Designing a minibinder against a tRNA-specific adenosine deaminase

The target is the tRNA-specific adenosine deaminase from Deferribacterales.

Target sequence: MDDIDLLFMKKTIQVAKRALKYDDVPIGAIVVMDGKIIASGYNRKKTTKNPLDHAEIIAMKKAARKIGDWRLNNCVLYSTLEPCIMCAGAILHYRIKRVVFGTLEPKFGGVVSNDRIFDIKTLNHRVEYEFGFFEEEIKGMMRDFFKKVRGKMC

Starting binder sequence: NPSLSKKTIKKLERKLEKMLKLMEKPDPDIEEVEEIYFDMMEIADDALEENDEDAKAIYQIMETANSAYQRFMERAAQQ

In silico complex, binder last:
């Protein structure tokens, strides 16, 4: 387990908390190239009214613009939560080299929990991945958010 | 729009100054420093996406912020 992954995941958790200002699910992502954070994103779909505005998509889009290339093959994506099917597909299209995520998403996770998108044998790009970083902290943050949502609905 | 660009540049300059002052404290709050840094990244990214008229000034501010933040991270990791 690489100490740098622990460092960047902790920063990704801080980015995730920024979604709370907009009553969005506290999911965050950062894109790292050569040990430097080049882009960050957090869930914004309630604010923008666009279900595609997931943290991972926002971060990768910003990274691609800064690099001037849609191919992020020298980049590592950090995400607090397991990428869903949509984001796993986007990660493949951006050609991310490696994904590190904090905890599993049993319902919608597309990497390990359900469809294992990166393991499809016919793909022309392989994404390395690792998970299990700050799981209890991230789960706690998610639980606290959803408790607030249920209270507001009542 | 020149007045929107001036507001963005002033906002980034204020945030840079605050971030640098926090970094100078004997026991800096790392999370507070990082919150300002990520806020600056978002402001700069949004502004550059809209137009490039003031891009040079924004890049210069962010080069300073990025360099300062990188040195801050390296110092914190050594402690």
């Amino acid at each position: 387990m690489d100490d740098i992954d622990l460092l960047f995941m902790k920063k990704t958790i801080q980015v995730a908390k920024r979604a709370l200002k907009y009553d969005d699910v506290p999911i965050g992502a950062i894109v790292v190239m050569d040990g430097k954070i080049i882009a960050s994103g957090y869930n914004r779909k309630k604010t923008t009214k666009n279900p595609l505005d997931h943290a991972e998509i926002i971060a990768m889009k910003k990274a691609a613009r800064k690099i001037g290339d849609w191919r992020l093959n020298n980049c590592v994506l950090y995400s607090t939560l397991e990428p869903c099917i949509m984001c796993a597909g986007a990660i493949l299209h951006y050609r991310i080299k490696r994904v590190v995520f904090g905890t599993l998403e049993p319902k919608f996770g597309g990497v390990v929990s359900n469809d294992r998108i990166f393991d499809i044998k016919t793909l022309n790009h392989r994404v390395e991945y690792e998970f299990g970083f700050f799981e209890e902290e991230i789960k706690g943050m998610m639980r606290d958010f959803f408790k607030k949502v249920r209270g507001k609905m009542c | 729009n020149p007045s929107l660009s001036k507001k963005t540049i002033k906002k980034l300059e204020r945030k840079l100054e605050k971030m640098l002052k926090l970094m100078e404290k004997p026991d800096p709050d790392i999370e507070e420093v990082e919150e300002i840094y990520f806020d600056m990244m978002e402001i700069a990214d949004d502004a550059l996406e809209e137009n490039d008229e003031d891009a040079k000034a924004i890049y210069q501010i962010m080069e300073t912020a990025n360099s300062a933040y990188q040195r801050f991270m390296e110092r914190a990791a050594q402690q």

Every structure and every change in binding described here is a computed prediction, and none has been measured.

1. What happens when methionine 41, in the binder's second helix, is changed to leucine? Prediction: affinity is far lower than for the starting design, which remains the current lead. Met41 rests against Ala39 in a strand of the target, whereas the leucine variant cannot be placed on the target with confidence. Both side chains are hydrophobic, but leucine is shorter and branched, so the site probably needs methionine's reach and flexibility.

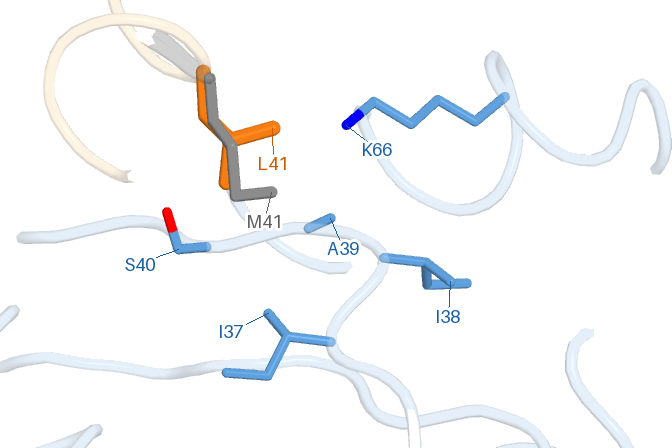
Methionine 41 to leucine near target Ile37, Ile38, Ala39 and Ser40, with the old side chain gray, the new one orange and target residues blue. These views use one predicted model apiece and draw its polar contacts as dashes; the text counts only contacts that most of the models share.

2. How does leucine 48 to histidine, farther along the same helix, affect binding? Prediction: the effect is about neutral, and the mutation is not kept. Neither residue makes a lasting contact with the target, which may explain why a polar ring can replace a hydrophobic side chain here.

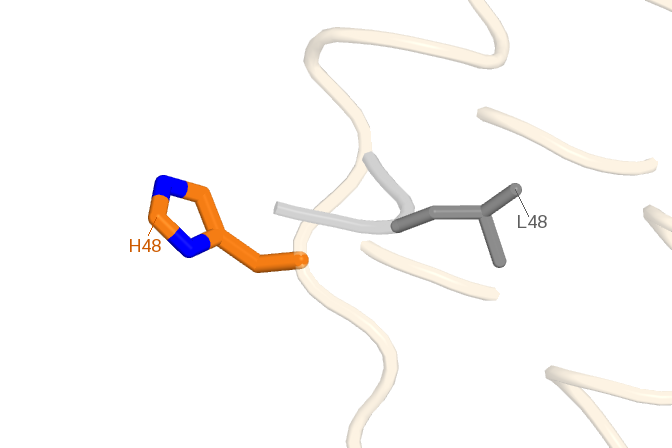
Leucine 48 to histidine, with no target residue near enough to be drawn.

3. What if two acids in the second helix change together, aspartate 45 to asparagine and glutamate 49 to phenylalanine? Prediction: the pair is computed to be strongly unfavorable. In the current lead, Asp45 lies against target Lys62 and forms a salt bridge with target Lys66, while Glu49 pairs with target Arg65. The variant has no reliable binding mode. Removing two negative charges opposite a basic helix is a plausible cause, though the blame cannot be divided between them.

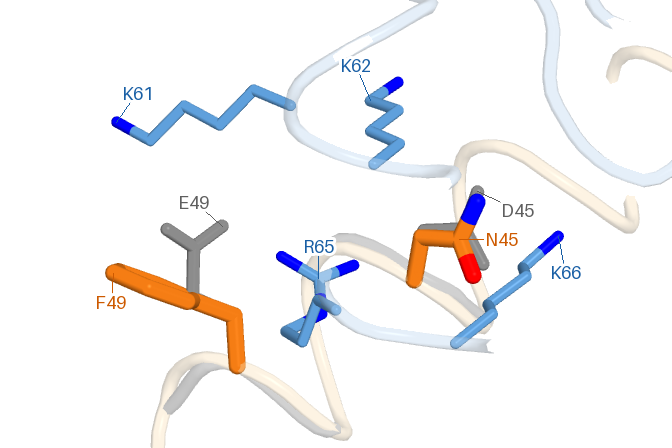
Aspartate 45 to asparagine and glutamate 49 to phenylalanine, overlaid on the earlier pose near target Lys62, Arg65 and Lys66.

4. In the binder's third helix, what does glutamine 70 to lysine do? Prediction: the effect is strongly negative. Gln70 only grazes target Gly35 and Lys36, yet with lysine the model finds no convincing placement. So light a contact hardly explains the loss, but a new positive charge beside target Lys36 could be repelled.

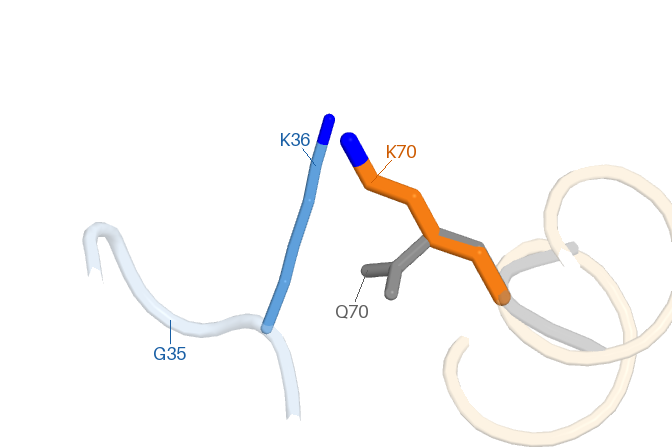
Glutamine 70 to lysine, overlaid on the earlier pose beside target Gly35 and Lys36.

5. What comes of combining glutamate 34 to lysine with glutamate 49 to aspartate, both in the second helix? Prediction: affinity is about the same, so the current lead stays. Binder Glu34 pairs with target Lys11 and leans on Gln14, and Glu49 pairs with target Arg65. The variant docks differently: its Lys34 forms a salt bridge with target Asp34, while its Asp49 pairs with target Arg18 and Lys62 and makes a backbone hydrogen bond to Arg44. Since the charges find new partners, the tie says little about either mutation in the original arrangement.

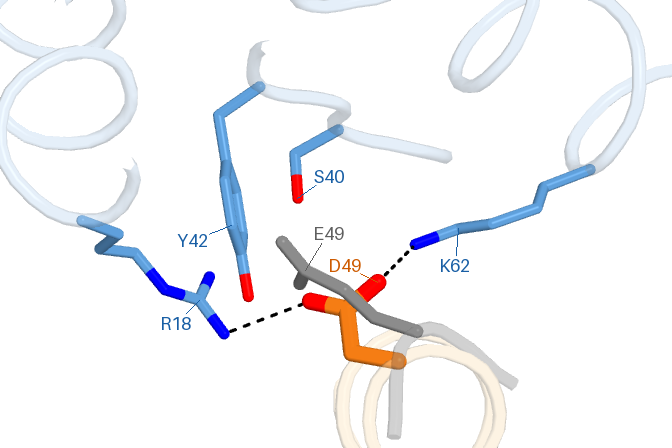
Glutamate 49 to aspartate, with the old binder overlaid on the variant's pose near target Arg18, Ser40, Tyr42 and Lys62.

6. What is the effect of glutamate 31 to leucine, near the start of the second helix? Prediction: affinity is much lower. Glu31 lies against target Gln14 and hydrogen-bonds to it through its own backbone; with leucine, no dependable complex emerges. Leucine has the same backbone groups, so the likelier problem is a greasy, uncharged side chain in polar surroundings.

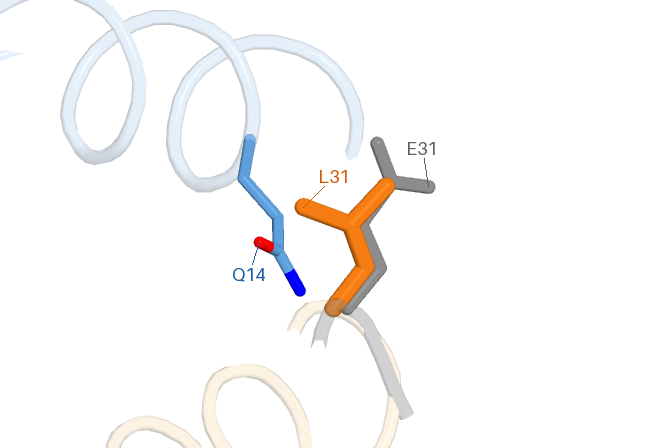
Glutamate 31 to leucine, overlaid on the earlier pose beside target Gln14.

7. How does the binder respond to aspartate 45 to serine on its own? Prediction: the mutation is computed to be highly unfavorable. Asp45 touches target Lys62 and pairs with target Lys66, and without it the binder's position becomes uncertain. Serine is polar but cannot form a salt bridge. Together with the asparagine variant in trial 3, this suggests that the site needs a negative charge.

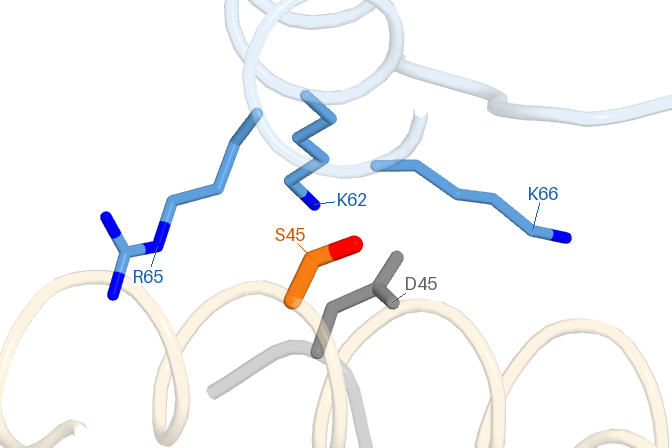
Aspartate 45 to serine near target Lys62, Arg65 and Lys66.

8. What about glutamate 34 to serine in the second helix? Prediction: affinity is higher, and this variant becomes the current lead. Glu34 has a salt bridge with target Lys11 and lies against Gln14, while Ser34 only brushes them. Binder Tyr69 also loses its hydrogen bond to Lys11. In exchange, binder Glu35 hydrogen-bonds to target Gln14, Gln70 settles against target Lys36, and Met73 reaches target Leu7. The smaller side chain may let the surrounding surfaces fit better, enough to outweigh a salt bridge.

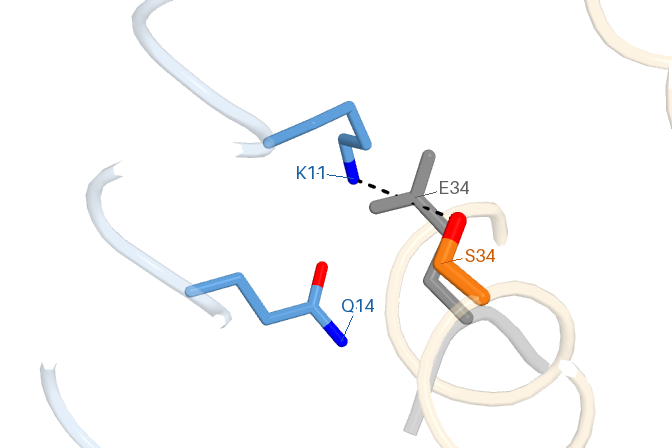
Glutamate 34 to serine beside target Lys11 and Gln14.

9. With Ser34 in place, how does glutamine 70 to lysine fare? Prediction: the effect is negative, and glutamine stays. Gln70 rests on target Lys36, but the variant binds in another orientation, with Lys70 against target Ile85. The move would fit a lysine that is poorly accommodated next to another lysine.

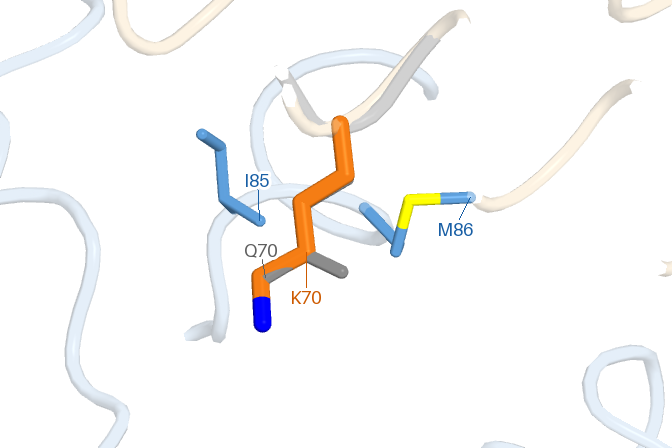
Glutamine 70 to lysine, with the old binder overlaid on the variant's pose near target Ile85 and Met86.

10. What follows from shortening a binder acid, glutamate 31 to aspartate? Prediction: the mutation is computed to be favorable and joins Ser34 in the current lead. Asp31 keeps both the packing and the backbone hydrogen bond with target Gln14, and it adds a salt bridge to target Lys11. The shorter side chain seems to put its carboxylate where that lysine can use it, replacing the pairing given up at binder position 34. Unlike the leucine of trial 6, it preserves the charge.

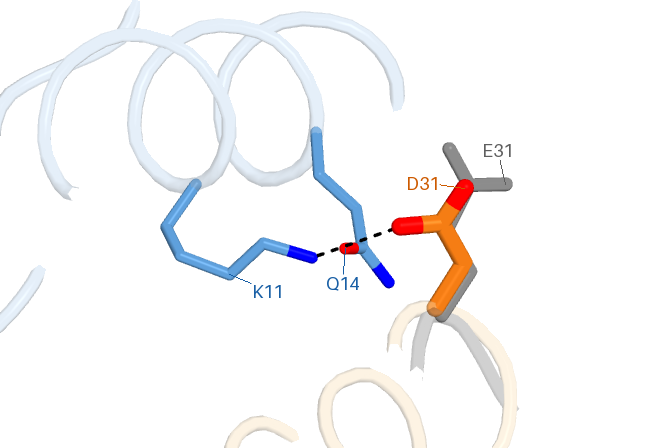
Glutamate 31 to aspartate beside target Lys11 and Gln14.

11. On a binder carrying Asp31 and Ser34, what does glutamine 70 to lysine bring? Prediction: affinity is far lower. Where Gln70 lies against target Lys36, Lys70 finds no stable partner. The binder shifts, and the backbone of its Leu48 loses a hydrogen bond to target Arg65 that is present in the current lead. The disturbance thus extends well beyond the mutated helix.

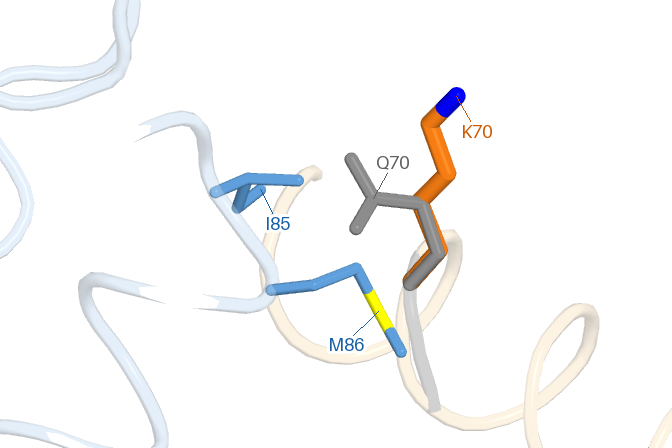
Glutamine 70 to lysine, with the old binder overlaid on the variant's pose and target Ile85 and Met86 drawn.

12. What happens when the third helix takes both asparagine 66 to isoleucine and methionine 73 to leucine? Prediction: the effect is positive, and both mutations are carried forward. Binder Asn66 has no persistent contact, whereas Ile66 packs against target Lys36, presumably along the hydrocarbon part of that side chain. Leu73 keeps methionine's contact with target Leu7 but gives up the one with Lys11. Elsewhere, binder Ser34 now hydrogen-bonds to target Lys11, and binder Tyr37 lies against target Ile37 and hydrogen-bonds to its backbone. A closer fit along the target's strand may explain the gain, but neither mutation can be credited alone.

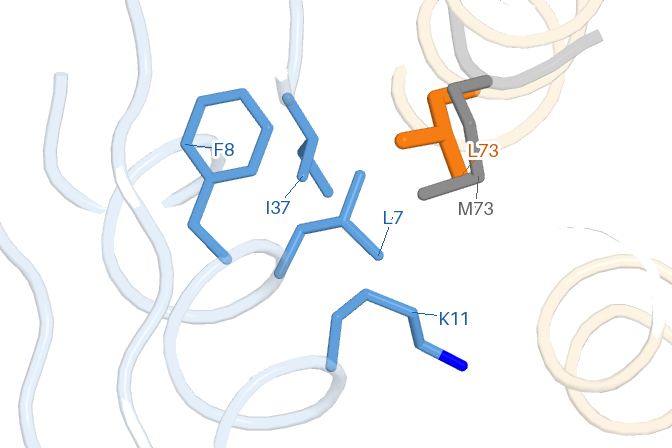
Methionine 73 to leucine near target Leu7, Phe8, Lys11 and Ile37.

13. With Ile66 and Leu73 as its neighbors, how does glutamine 70 to lysine turn out? Prediction: it is computed to be strongly unfavorable. Gln70 now packs against target Gly35 and Lys36 and hydrogen-bonds to the backbone of target Asp34. The lysine variant docks in a different way, with Lys70 on target Ile85 and Met86. Across these backgrounds, a neutral amide appears to suit this loop and strand better than a long, positively charged side chain.

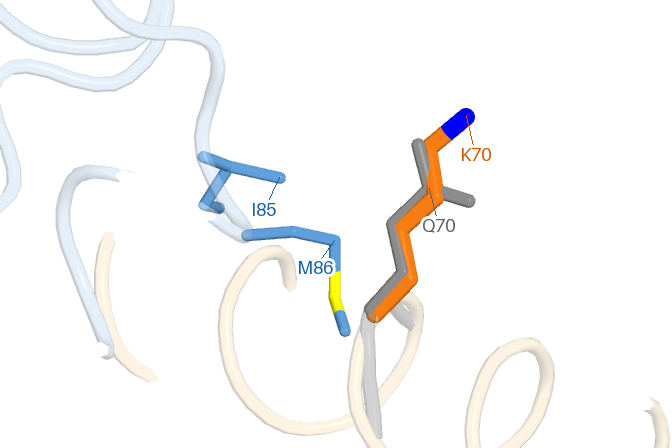
Glutamine 70 to lysine, with the old binder overlaid on the variant's pose beside target Ile85 and Met86.

14. What does glutamate 63 to aspartate, also in the third helix, do to binding? Prediction: affinity is essentially unchanged, and the current lead stands. Neither acid engages the target consistently, and the charge is conserved. The backbone hydrogen bond from binder Leu48 to target Arg65 disappears without evident cost, so that bond may matter little by itself.

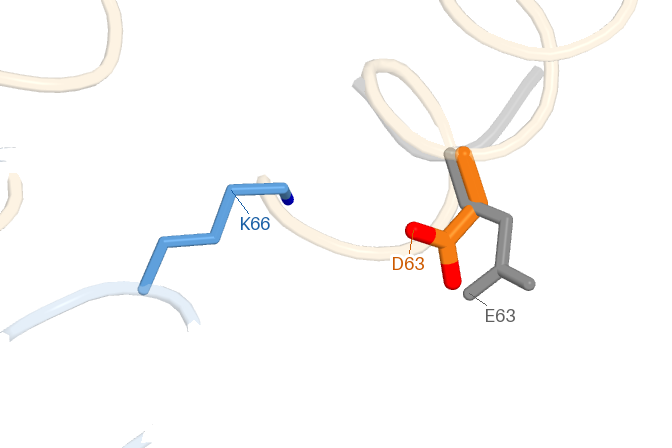
Glutamate 63 to aspartate near target Lys66.

15. How does the second helix take two aromatic residues, aspartate 39 to tryptophan and leucine 48 to tyrosine? Prediction: the combined effect is negative, and neither is kept. Binder Asp39 forms a salt bridge with target Arg18, while Trp39 merely packs against it. Tyr48 has only a glancing contact with target Arg65 in place of the backbone hydrogen bond, and binder Glu49 stops packing on that arginine. Aromatic rings can stack on arginine, but here they seem a poor trade for the polar contacts. Either mutation could be responsible.

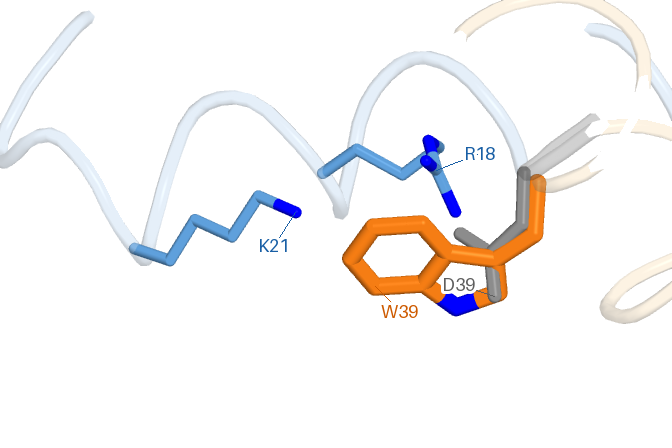
Aspartate 39 to tryptophan near target Arg18 and Lys21.

16. What is the result of phenylalanine 38 to asparagine, in the middle of the second helix? Prediction: affinity is much lower. Phe38 nestles among target Val15, Arg18, Ile37 and Ser40, spanning a helix and a strand. With asparagine, the model cannot settle on a binding mode. A small polar amide probably leaves this partly hydrophobic site unfilled.

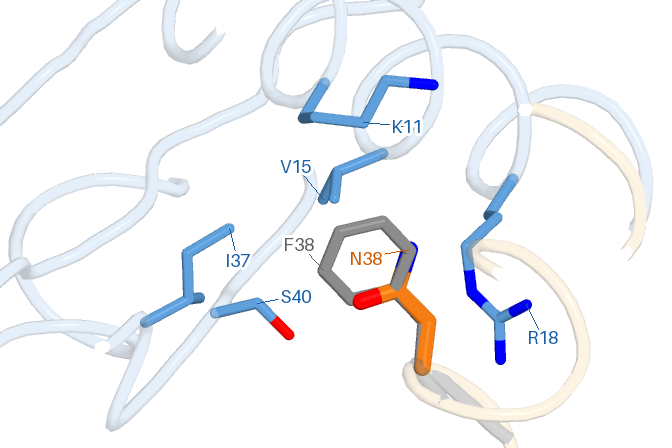
Phenylalanine 38 to asparagine, overlaid on the earlier pose among target Val15, Arg18, Ile37 and Ser40.

17. And what of phenylalanine 38 to tryptophan, together with leucine 48 to aspartate? Prediction: the pair is computed to be very unfavorable. No trustworthy complex remains to show what replaces the packing of Phe38 or the backbone bond from Leu48 to target Arg65. Tryptophan may be too large for the space between target Val15 and Ile37. Aspartate could also destabilize the binder's helix, so the ring is only a suspect.

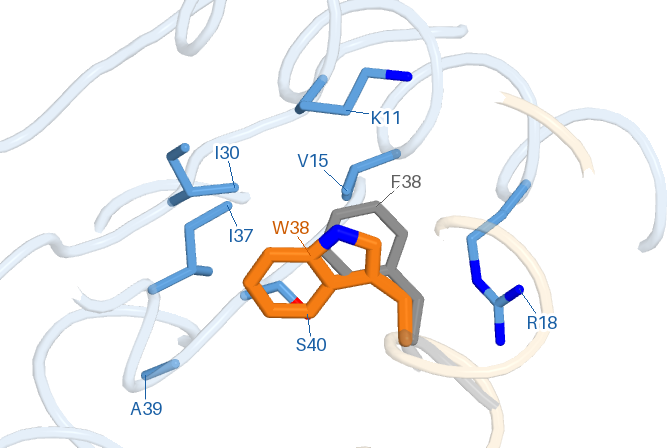
Phenylalanine 38 to tryptophan, overlaid on the earlier pose among target Val15, Arg18, Ile37, Ala39 and Ser40.

18. How does methionine 41 to tyrosine change the picture? Prediction: affinity is far lower. In the current lead, Met41 lies across target Ile38 and Ala39. The tyrosine variant binds elsewhere, with its ring against target Leu52 and Ile57 and a hydrogen bond to the backbone of Leu52. Taken with the leucine of trial 1, this suggests that the original site prefers a slender, flexible chain to a branch or a rigid ring.

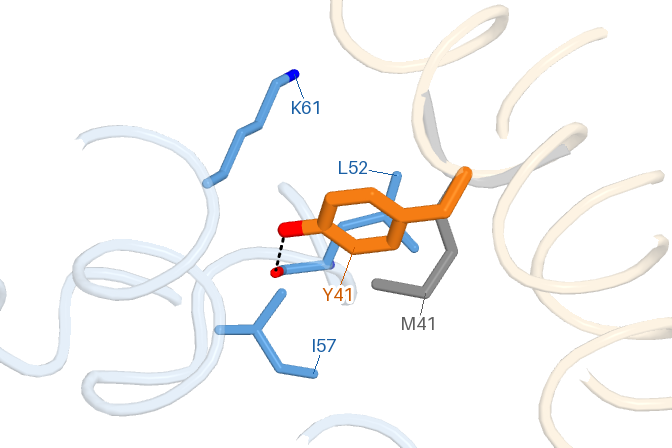
Methionine 41 to tyrosine, with the old binder overlaid on the variant's pose near target Leu52, Ile57 and Lys61.

19. What happens with leucine 48 to tyrosine in the second helix and isoleucine 66 to tryptophan in the third? Prediction: the effect is strongly negative, and the current lead is retained. Tyr48 just skims target Arg65, without leucine's backbone hydrogen bond. Binder Trp66 keeps isoleucine's contact with target Lys36 and also reaches target Lys66, with which binder Asp45 gains a salt bridge. These contacts do not explain so large a loss. Crowding is possible, but neither mutation is tested alone.

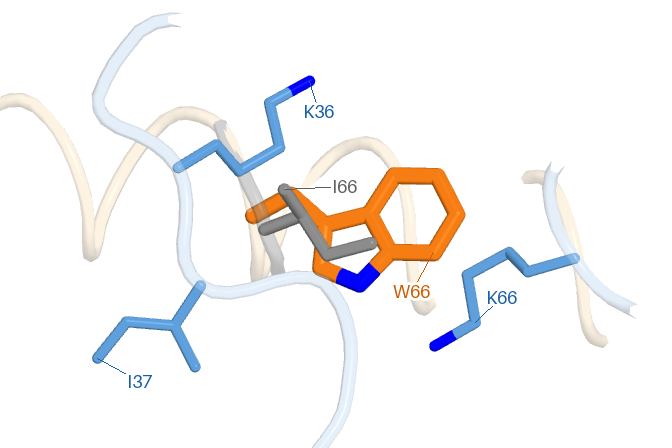
Isoleucine 66 to tryptophan near target Lys36, Ile37 and Lys66.

The best design overall is the one from trial 12, carrying glutamate 31 to aspartate, glutamate 34 to serine, asparagine 66 to isoleucine and methionine 73 to leucine. Its predicted affinity is far higher than that of the starting design, and its interface is modelled with confidence.

Final binder sequence: NPSLSKKTIKKLERKLEKMLKLMEKPDPDIDEVSEIYFDMMEIADDALEENDEDAKAIYQIMETAISAYQRFLERAAQQ

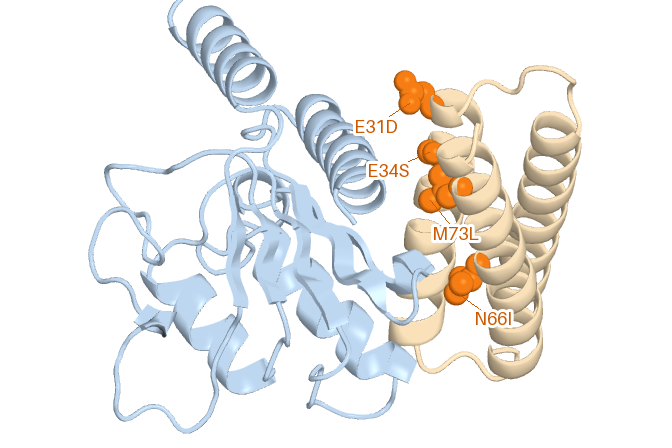
The whole final complex, with the target pale blue, the binder pale orange and the side chains that differ from the start as orange spheres.

What does this target want from a binder? The predictions favor a closely fitted hydrophobic center in the second helix: Phe38 between target Val15 and Ile37, Met41 across target Ile38 and Ala39, and Tyr37 along the strand at target Ile37. Around it they favor acids facing the target's basic residues. Binder Asp31 pairs with Lys11, Glu35 and Asp39 with Arg18, Glu42 with Arg18 and Arg44, and Asp45 with Lys62, while Glu49 rests on Arg65. Single mutations support this preference at positions 31 and 45. At binder position 34, a small polar serine is predicted to do better than glutamate.

In the third helix, the predictions favor neutral Gln70 against the target's Asp34 to Lys36 stretch, with Ile66 on target Lys36 and Leu73 on target Leu7, these last two supported only as a pair. They argue against lysine at binder position 70, losing the charge at 31 or 45, asparagine at 38, and leucine or tyrosine at 41. Larger aromatic residues at 38, 39, 48 and 66 also call for caution, although each appears only alongside another mutation.